The target is N-acetylmuramoyl-L-alanine amidase from Flavobacteriaceae.

Target sequence: MAKSLKADLVVSIHCNASTNNSKGIEVYTFNSFSEDSEPNIKKAISLGMEVLGEGNINLKIEGRGMKFANFQVLRETIGYCPAILIEIGFVTNSDESTYFSEGSNVKAIALAILLGINNHLKNKL

Starting nanobody: QVQLQESGGGLVQAGGSLRLSCVASGRTDSLNNMVWFRQAPGKERKFVAAINDRYRVEAESVKGRFTISRDNAKNTVHLQMNSLKPEDTAVYYCHSEDSDTDDDYWGKGTQVTVSS

The two are predicted to dock like this:
Amino acid sequence: MAKSLKADLVVSIHCNASTNNSKGIEVYTFNSFSEDSEPNIKKAISLGMEVLGEGNINLKIEGRGMKFANFQVLRETIGYCPAILIEIGFVTNSDESTYFSEGSNVKAIALAILLGINNHLKNKL
Amino acid sequence: QVQLQESGGGLVQAGGSLRLSCVASGRTDSLNNMVWFRQAPGKERKFVAAINDRYRVEAESVKGRFTISRDNAKNTVHLQMNSLKPEDTAVYYCHSEDSDTDDDYWGKGTQVTVSS
């Protein structure tokens, strides 16, 4: 739990799946703007924006934008720190499934995410 | 101290367009992201779009219809709103956060009303 670890932010990383030929990266944060969640949702938007930007600029990954959902990992952490969930692409899309099967591409995605996190943290310093 | 001032709201028929502006004044050099939110009566505030020096992002619900941009002086941000729908009716707020202090700045909002 982010509270017990005293984390500054939470980033959950997943691959998406769809019954159609969807593709692209998307970033979620919590979908209820309450007094307890809104401060960290605003910061999560900033963090997601950096991640989407790095993915687009450095890797040419199609961005599906910022999205908002009641995912458990977000719901349970957003009150303590900024929290996002990144869907890096769709395993059901053959081009993206092939892309993700290469270790060097997975490392490149990880680096883009880390650069996005670093850019967000530098803006706080 | 920073002040944000929105303008450009109004009444428009569905399918129409509006262009919102947000002017930042005061000590603006530590502002990073400029963000548009909107809030319909009785609803929670919703993200619309954001821009900084390197990136822009529009919410999925408005992608392809709304475009955020910033002028060369970087003290004015615009939201071009095309193909407006009645569900776009809301007060639109400009927001920024001071990257050094985490101080939170909001404009007073500009009303957008889209009639069918």
């Amino acid at each position: 739990m982010a509270k017990s670890l005293k984390a500054d932010l939470v980033v959950s990383i997943h691959c998406n799946a769809s019954t159609n030929n969807s593709k692209g990266i998307e970033v979620y944060t919590f979908n209820s703007f309450s007094e307890d969640s809104e401060p960290n949702i605003k910061k999560a938007i900033s963090l997601g924006m950096e991640v989407l930007g790095e993915g687009n600029i450095n890797l040419k990954i199609e961005g599906r934008g910022m999205k908002f959902a009641n995912f458990q990992v977000l719901r349970e952490t957003i009150g303590y720190c900024p929290a996002i969930l990144i869907e890096i692409g769709f395993v059901t899309n053959s081009d993206e499934s092939t892309y993700f099967s290469e270790g060097s591409n997975v490392k490149a995605i990880a680096l883009a995410i880390l650069l996005g996190i670093n850019n967000h943290l530098k803006n706080k310093l | 101290q920073v002040q944000l001032q929105e303008s450009g709201g109004g009444l428009v028929q569905a399918g129409g367009s509006l262009r919102l502006s947000c002017v930042a004044s005061g000590r603006t050099d530590s502002l990073n992201n400029m963000v548009w939110f909107r809030q319909a009566p009785g609803k929670e505030r919703k993200f619309v779009a954001a821009i900084n020096d390197r990136y822009r992002v529009e919410a999925e619900s408005v992608k392809g219809r709304f475009t955020i941009s910033r002028d060369n002086a970087k003290n004015t941000v615009h939201l071009q709103m095309n193909s407006l729908k009645p569900e776009d009716t809301a007060v639109y707020y400009c927001h920024s956060e001071d990257s050094d202090t985490d101080d939170d700045y909001w404009g007073k909002g500009t009303q957008v009303t889209v009639s069918s």

All structures and binding effects described here are computed predictions; none has been measured.

## Variant 1

Problem: In the binder's CDR3 (numbered sequentially along the chain), E97 and D104 form salt bridges with target K124 and K42, while S99 hydrogen-bonds to the backbone of target N123. What do E97H, S99R and D104S do together?

Solution: They are predicted to impair binding greatly. No reliable pose emerges; removing two acids that face lysines is a plausible cause, though no swap is isolated.

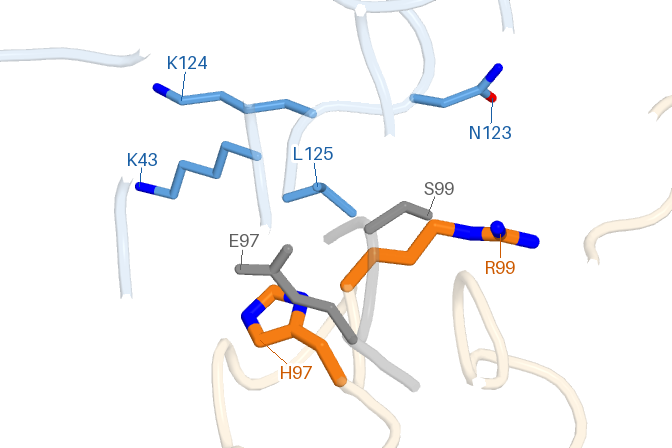
S99R and E97H near target N123 and K124, with old side chains gray, new ones orange and target residues blue. Dashes in these pictures mark polar contacts in a single prediction; the description keeps to bonds found in a majority of the models.

## Variant 2

Problem: Binder R54, in CDR2, forms a salt bridge with target E54. How does R54F fare?

Solution: It ranks far worse than the starting design. The binder cannot be placed confidently, perhaps because phenylalanine suits this charged patch poorly.

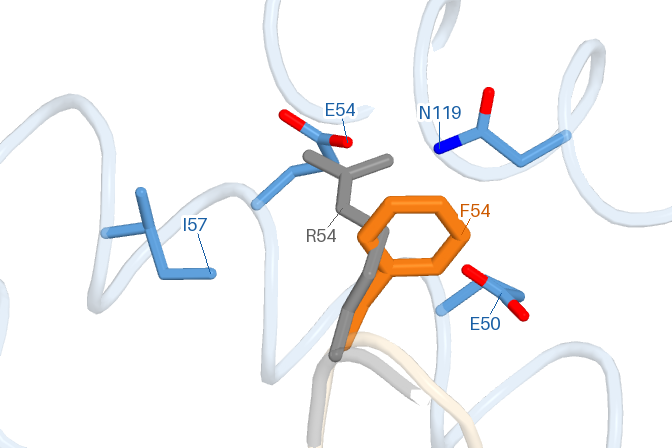
R54F overlaid on the earlier pose, near target E50, E54 and I57.

## Variant 3

Problem: Binder E97 and D102 both pair with target K124. What follows from E97D with D102T?

Solution: The pair underperforms in silico. D97 keeps its salt bridge, but T102 makes no lasting contact, so the missing acid is the likelier cause.

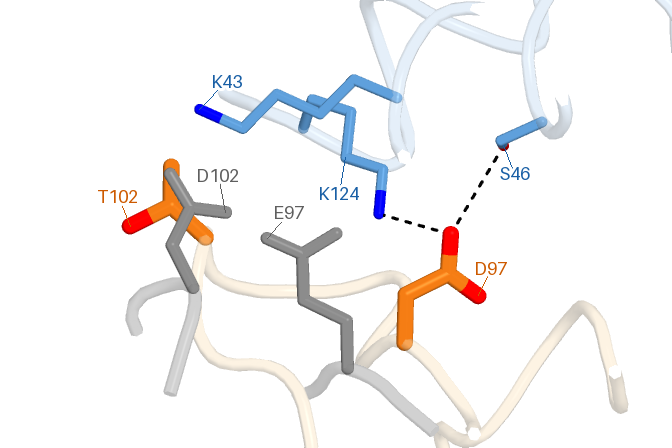
E97D and D102T near target K43, S46 and K124.

## Variant 4

Problem: D102F replaces that same CDR3 partner of target K124 with an aromatic ring. What happens?

Solution: The variant scores far below the running best and has no dependable pose. A bulky, uncharged ring probably fits badly between the target's lysines.

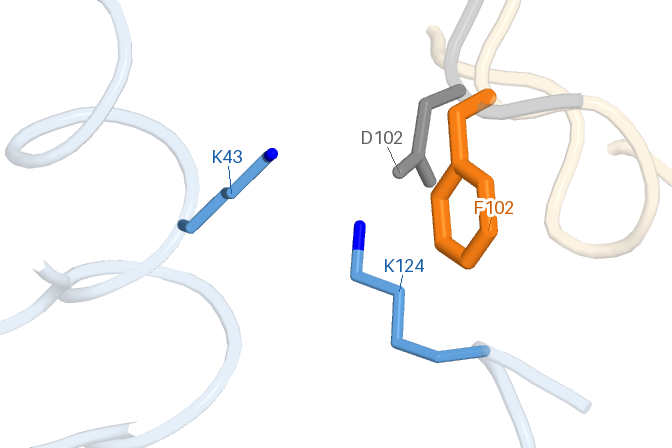
D102F overlaid on the earlier pose, beside target K43 and K124.

## Variant 5

Problem: D102Q exchanges the acid facing target K124 for a neutral amide. How does it rank?

Solution: It ranks worse. Q102 only grazes target K43 and K124, apparently leaving the lost salt bridge uncompensated.

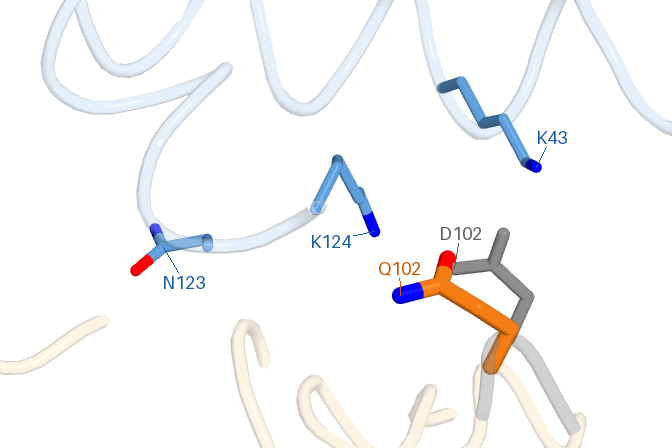
D102Q near target K43, N123 and K124.

## Variant 6

Problem: Binder N52, in CDR2, rests against target M49. What does N52I do?

Solution: Predicted binding is severely impaired. With no trustworthy pose, contacts cannot explain why, although a branched side chain may not fit here.

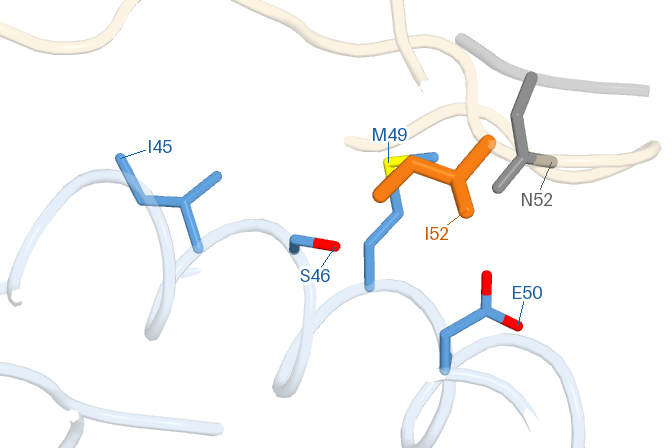
N52I overlaid on the earlier pose, near target S46, M49 and E50.

## Variant 7

Problem: Binder N33, in CDR1, hydrogen-bonds to target S46 and touches target M49. What does N33I do?

Solution: It is predicted to improve binding and becomes the running best. I33 gives up the hydrogen bond but lies against both residues, suggesting that nonpolar contact is worth more beside this methionine.

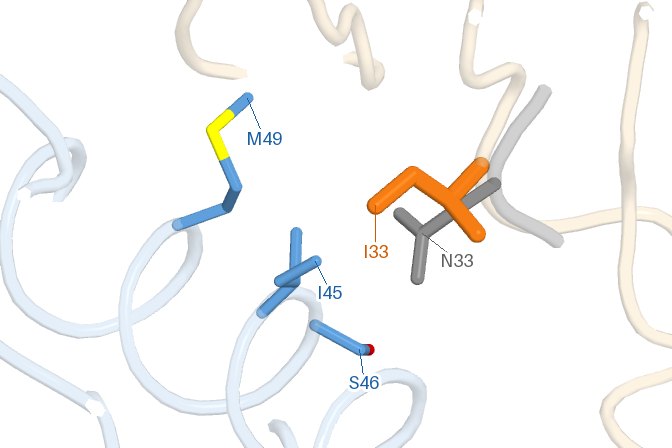
N33I near target I45, S46 and M49.

## Variant 8

Problem: With I33 in place, binder R54 pairs with target E54 and leans on target I57. How does R54I compare?

Solution: It scores below the running best. I54 touches target G53 and I57, but the salt bridge disappears, as does packing between binder E44 and target S32. Nonpolar contact seems a poor substitute here.

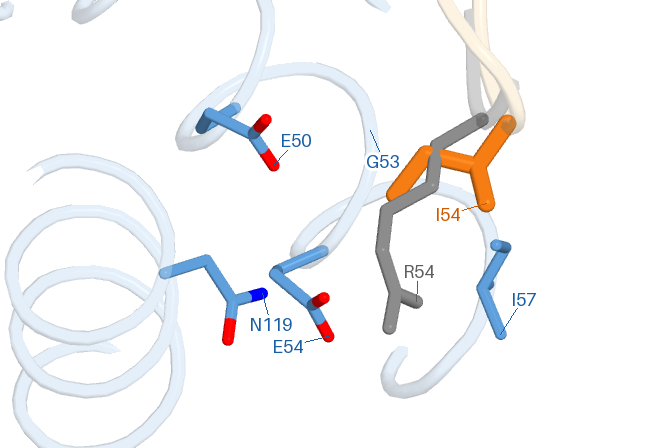
R54I near target G53, E54 and I57.

## Variant 9

Problem: Binder R54 contacts target E54 and I57, while binder R56 only brushes target M49. What comes of R54N with R56A?

Solution: The ranking is about level, and neither swap is kept. N54 still touches target I57, and A56 remains marginal. The salt bridge may be dispensable if position 54 stays polar, unless R56A masks a loss.

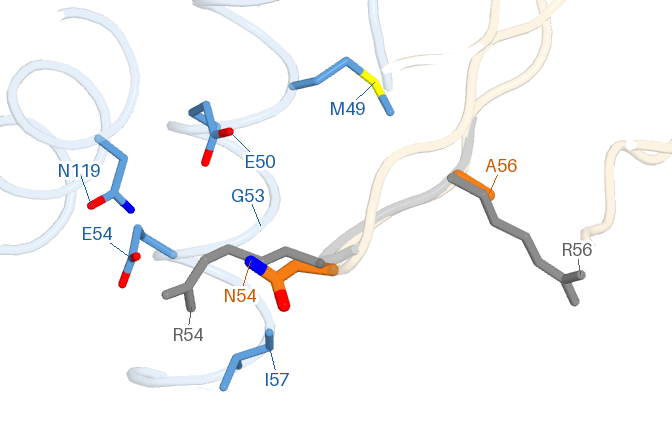
R54N and R56A near target M49, E54 and I57.

## Variant 10

Problem: Binder Y55 lies across target M49, L52, G53 and N56. Binder R56 skims that methionine, and T101 in CDR3 has no stable partner. What do Y55R, R56K and T101D do?

Solution: Together they rank far worse. R55 gains salt bridges to target E50 and E54 and a backbone hydrogen bond to target G53, but leaves target L52 and N56. K56 and D101 stay peripheral. The tyrosine's broad packing may matter more than added charge pairs, though its role is not isolated.

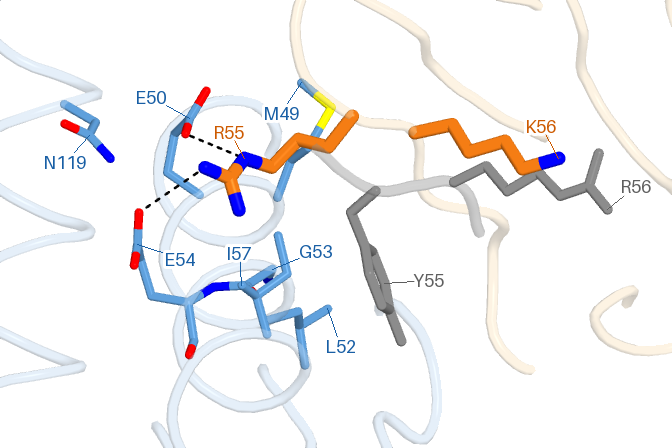
Y55R and R56K near target M49, E50, L52, G53 and E54.

## Variant 11

Problem: Binder D102 still pairs with target K124. How does D102Q fare in the design carrying I33?

Solution: Predicted binding is essentially unchanged, and D102 stays. This time Q102 hydrogen-bonds to target K124 and the backbone of target N123, and rests against the lysine. These contacts, missing in variant 5, plausibly offset the lost charge.

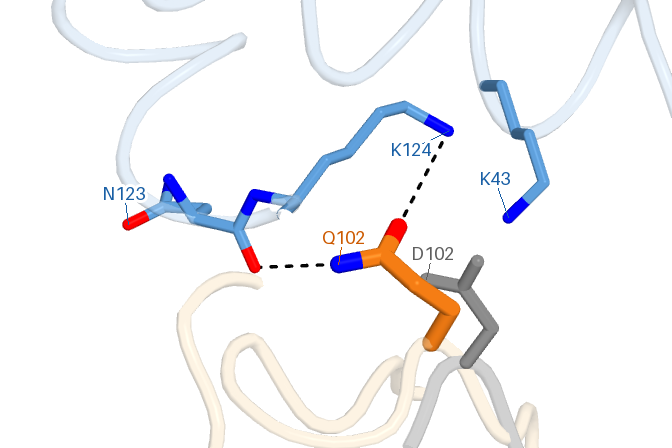
D102Q beside target K43, N123 and K124.

## Variant 12

Problem: R54W puts a large ring where the binder's arginine meets target E54 and I57. What results?

Solution: It underperforms in silico. W54 retains only the contact with target I57. Alongside phenylalanine and isoleucine, this suggests that the position disfavors hydrophobic side chains.

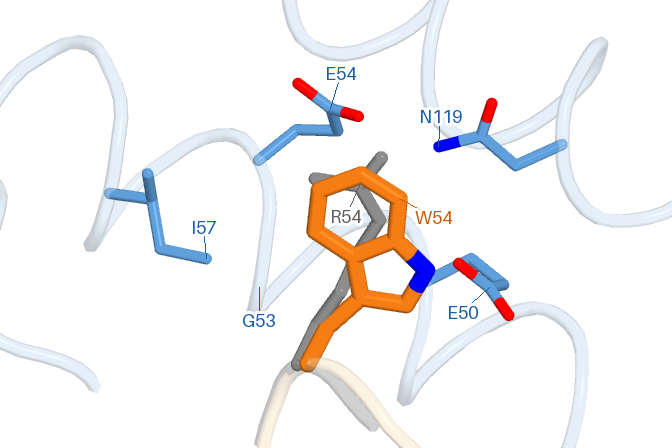
R54W near target E50, E54 and I57.

## Variant 13

Problem: Binder V57, in CDR2, sits against target M49, G65 and M66, while binder D104 pairs with target K42. What do V57T and D104Y do?

Solution: The variant outperforms the running best in silico and replaces it. T57 keeps valine's contacts, and Y104 trades the salt bridge for packing against target K43. Binder R54 now touches target G53, while binder Y55 and K63 gain hydrogen bonds to the target backbone at G65 and R64. CDR2 may be better seated, but neither swap can take sole credit.

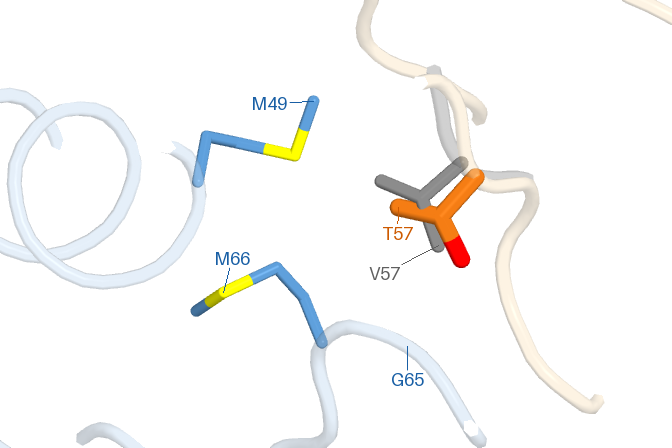
V57T beside target M49, G65 and M66.

## Variant 14

Problem: Binder D29, in CDR1, has no consistent contact, while S99 and Y104 touch target N123 and K43 respectively. How do D29F, S99R and Y104D fare?

Solution: They score above the running best, and all are carried forward. F29 remains unengaged, R99 pairs with target E50, and D104 regains target K42. Binder D102 adds a salt bridge to target K43, while binder E97 loses a hydrogen bond to target S46. Better charge matching could explain the joint gain.

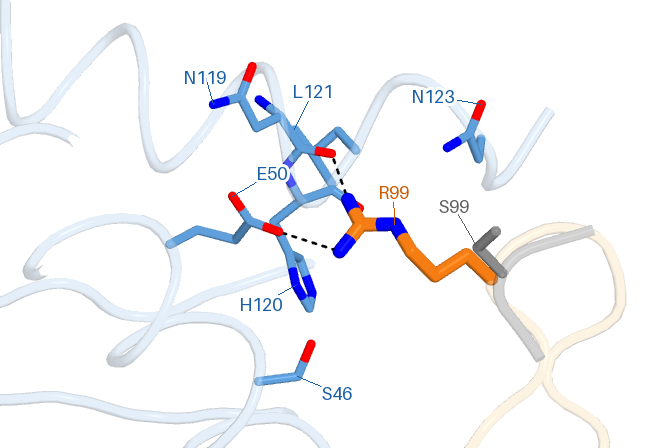
S99R near target S46, E50 and N123.

## Variant 15

Problem: Binder I33 touches target S46 and M49. Binder Y55 covers the patch around target G53 and bonds to the backbone of target G65, and binder D104 pairs with target K42. What follows from I33Y, Y55P and D104K?

Solution: The combination ranks far worse, with no convincing pose. Crowding at 33, a lost ring and constrained backbone at 55, or repulsion between lysines could each contribute.

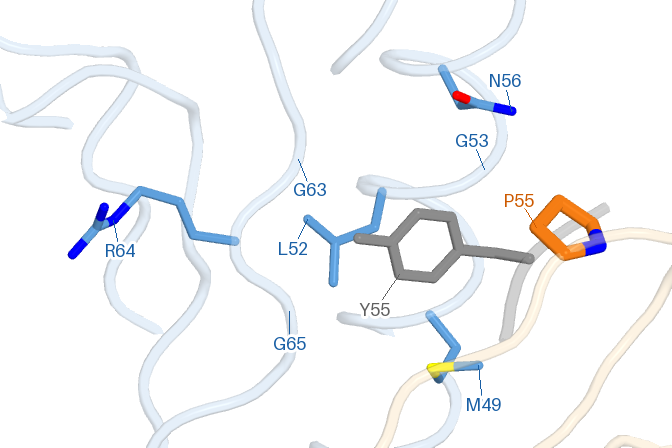
Y55P overlaid on the earlier pose, near target M49, L52, G53 and N56.

## Variant 16

Problem: Binder T57 nestles against target M49, G65 and M66. What does T57F do?

Solution: The swap is predicted to impair binding. F57 additionally reaches target R64, and binder D102 gains packing against target K124. However, binder F47 loses target M66 and binder N52 loses target M49, suggesting that the ring displaces its neighbors.

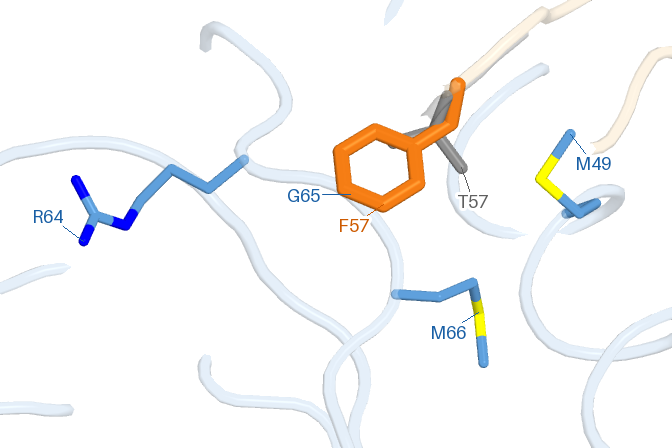
T57F beside target M49, R64, G65 and M66.

## Variant 17

Problem: Binder R99 forms a salt bridge with target E50. What does the reversal R99S do?

Solution: It scores about the same, so R99 stays. S99 settles against target N123 instead. The gain in variant 14 therefore probably owes more to Y104D, D29F or both.

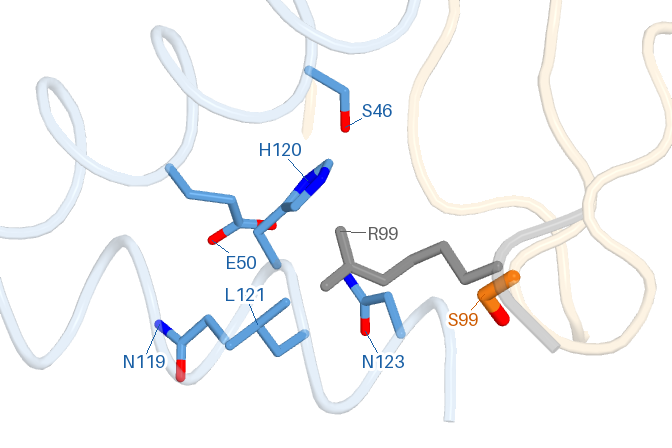
R99S near target S46, E50 and N123.

## What the predictions favor

The best design overall is variant 14, which carries D29F, N33I, V57T and S99R and ranks far better than the start.

Final sequence: QVQLQESGGGLVQAGGSLRLSCVASGRTFSLNIMVWFRQAPGKERKFVAAINDRYRTEAESVKGRFTISRDNAKNTVHLQMNSLKPEDTAVYYCHSEDRDTDDDYWGKGTQVTVSS

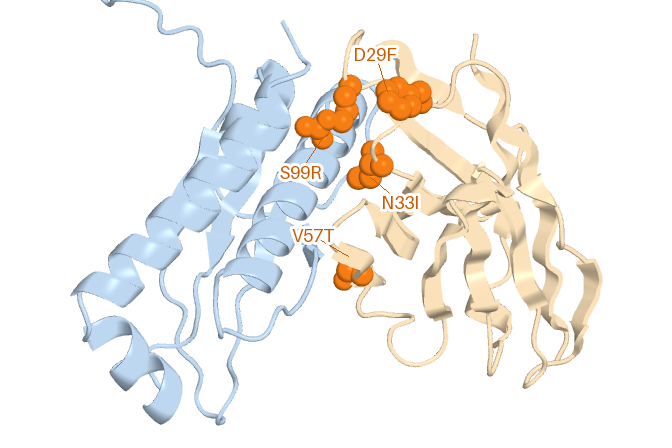
The final complex, with the target pale blue, the binder pale orange and side chains that differ from the start as orange spheres.

The predictions favor a close fit around target M49: isoleucine at binder position 33, asparagine at 52, tyrosine at 55 and a small side chain such as threonine at 57. Position 54 does best when polar. Acids at binder 102 and 104 complement target K42, K43 and K124, although Q102 and Y104 are tolerated in some settings, and position 99 accepts serine or arginine.

The binder's framework, never varied here, completes the modelled interface. Aromatic F37 and F47 flank target I45, while R45 and E60 pair with target E38 and K67.

The predictions argue against hydrophobic residues at binder 54, isoleucine at 52 and phenylalanine at 57 or 102. Less certainly, since these swaps come in groups, they also disfavor replacing Y55 or stripping several acids from CDR3.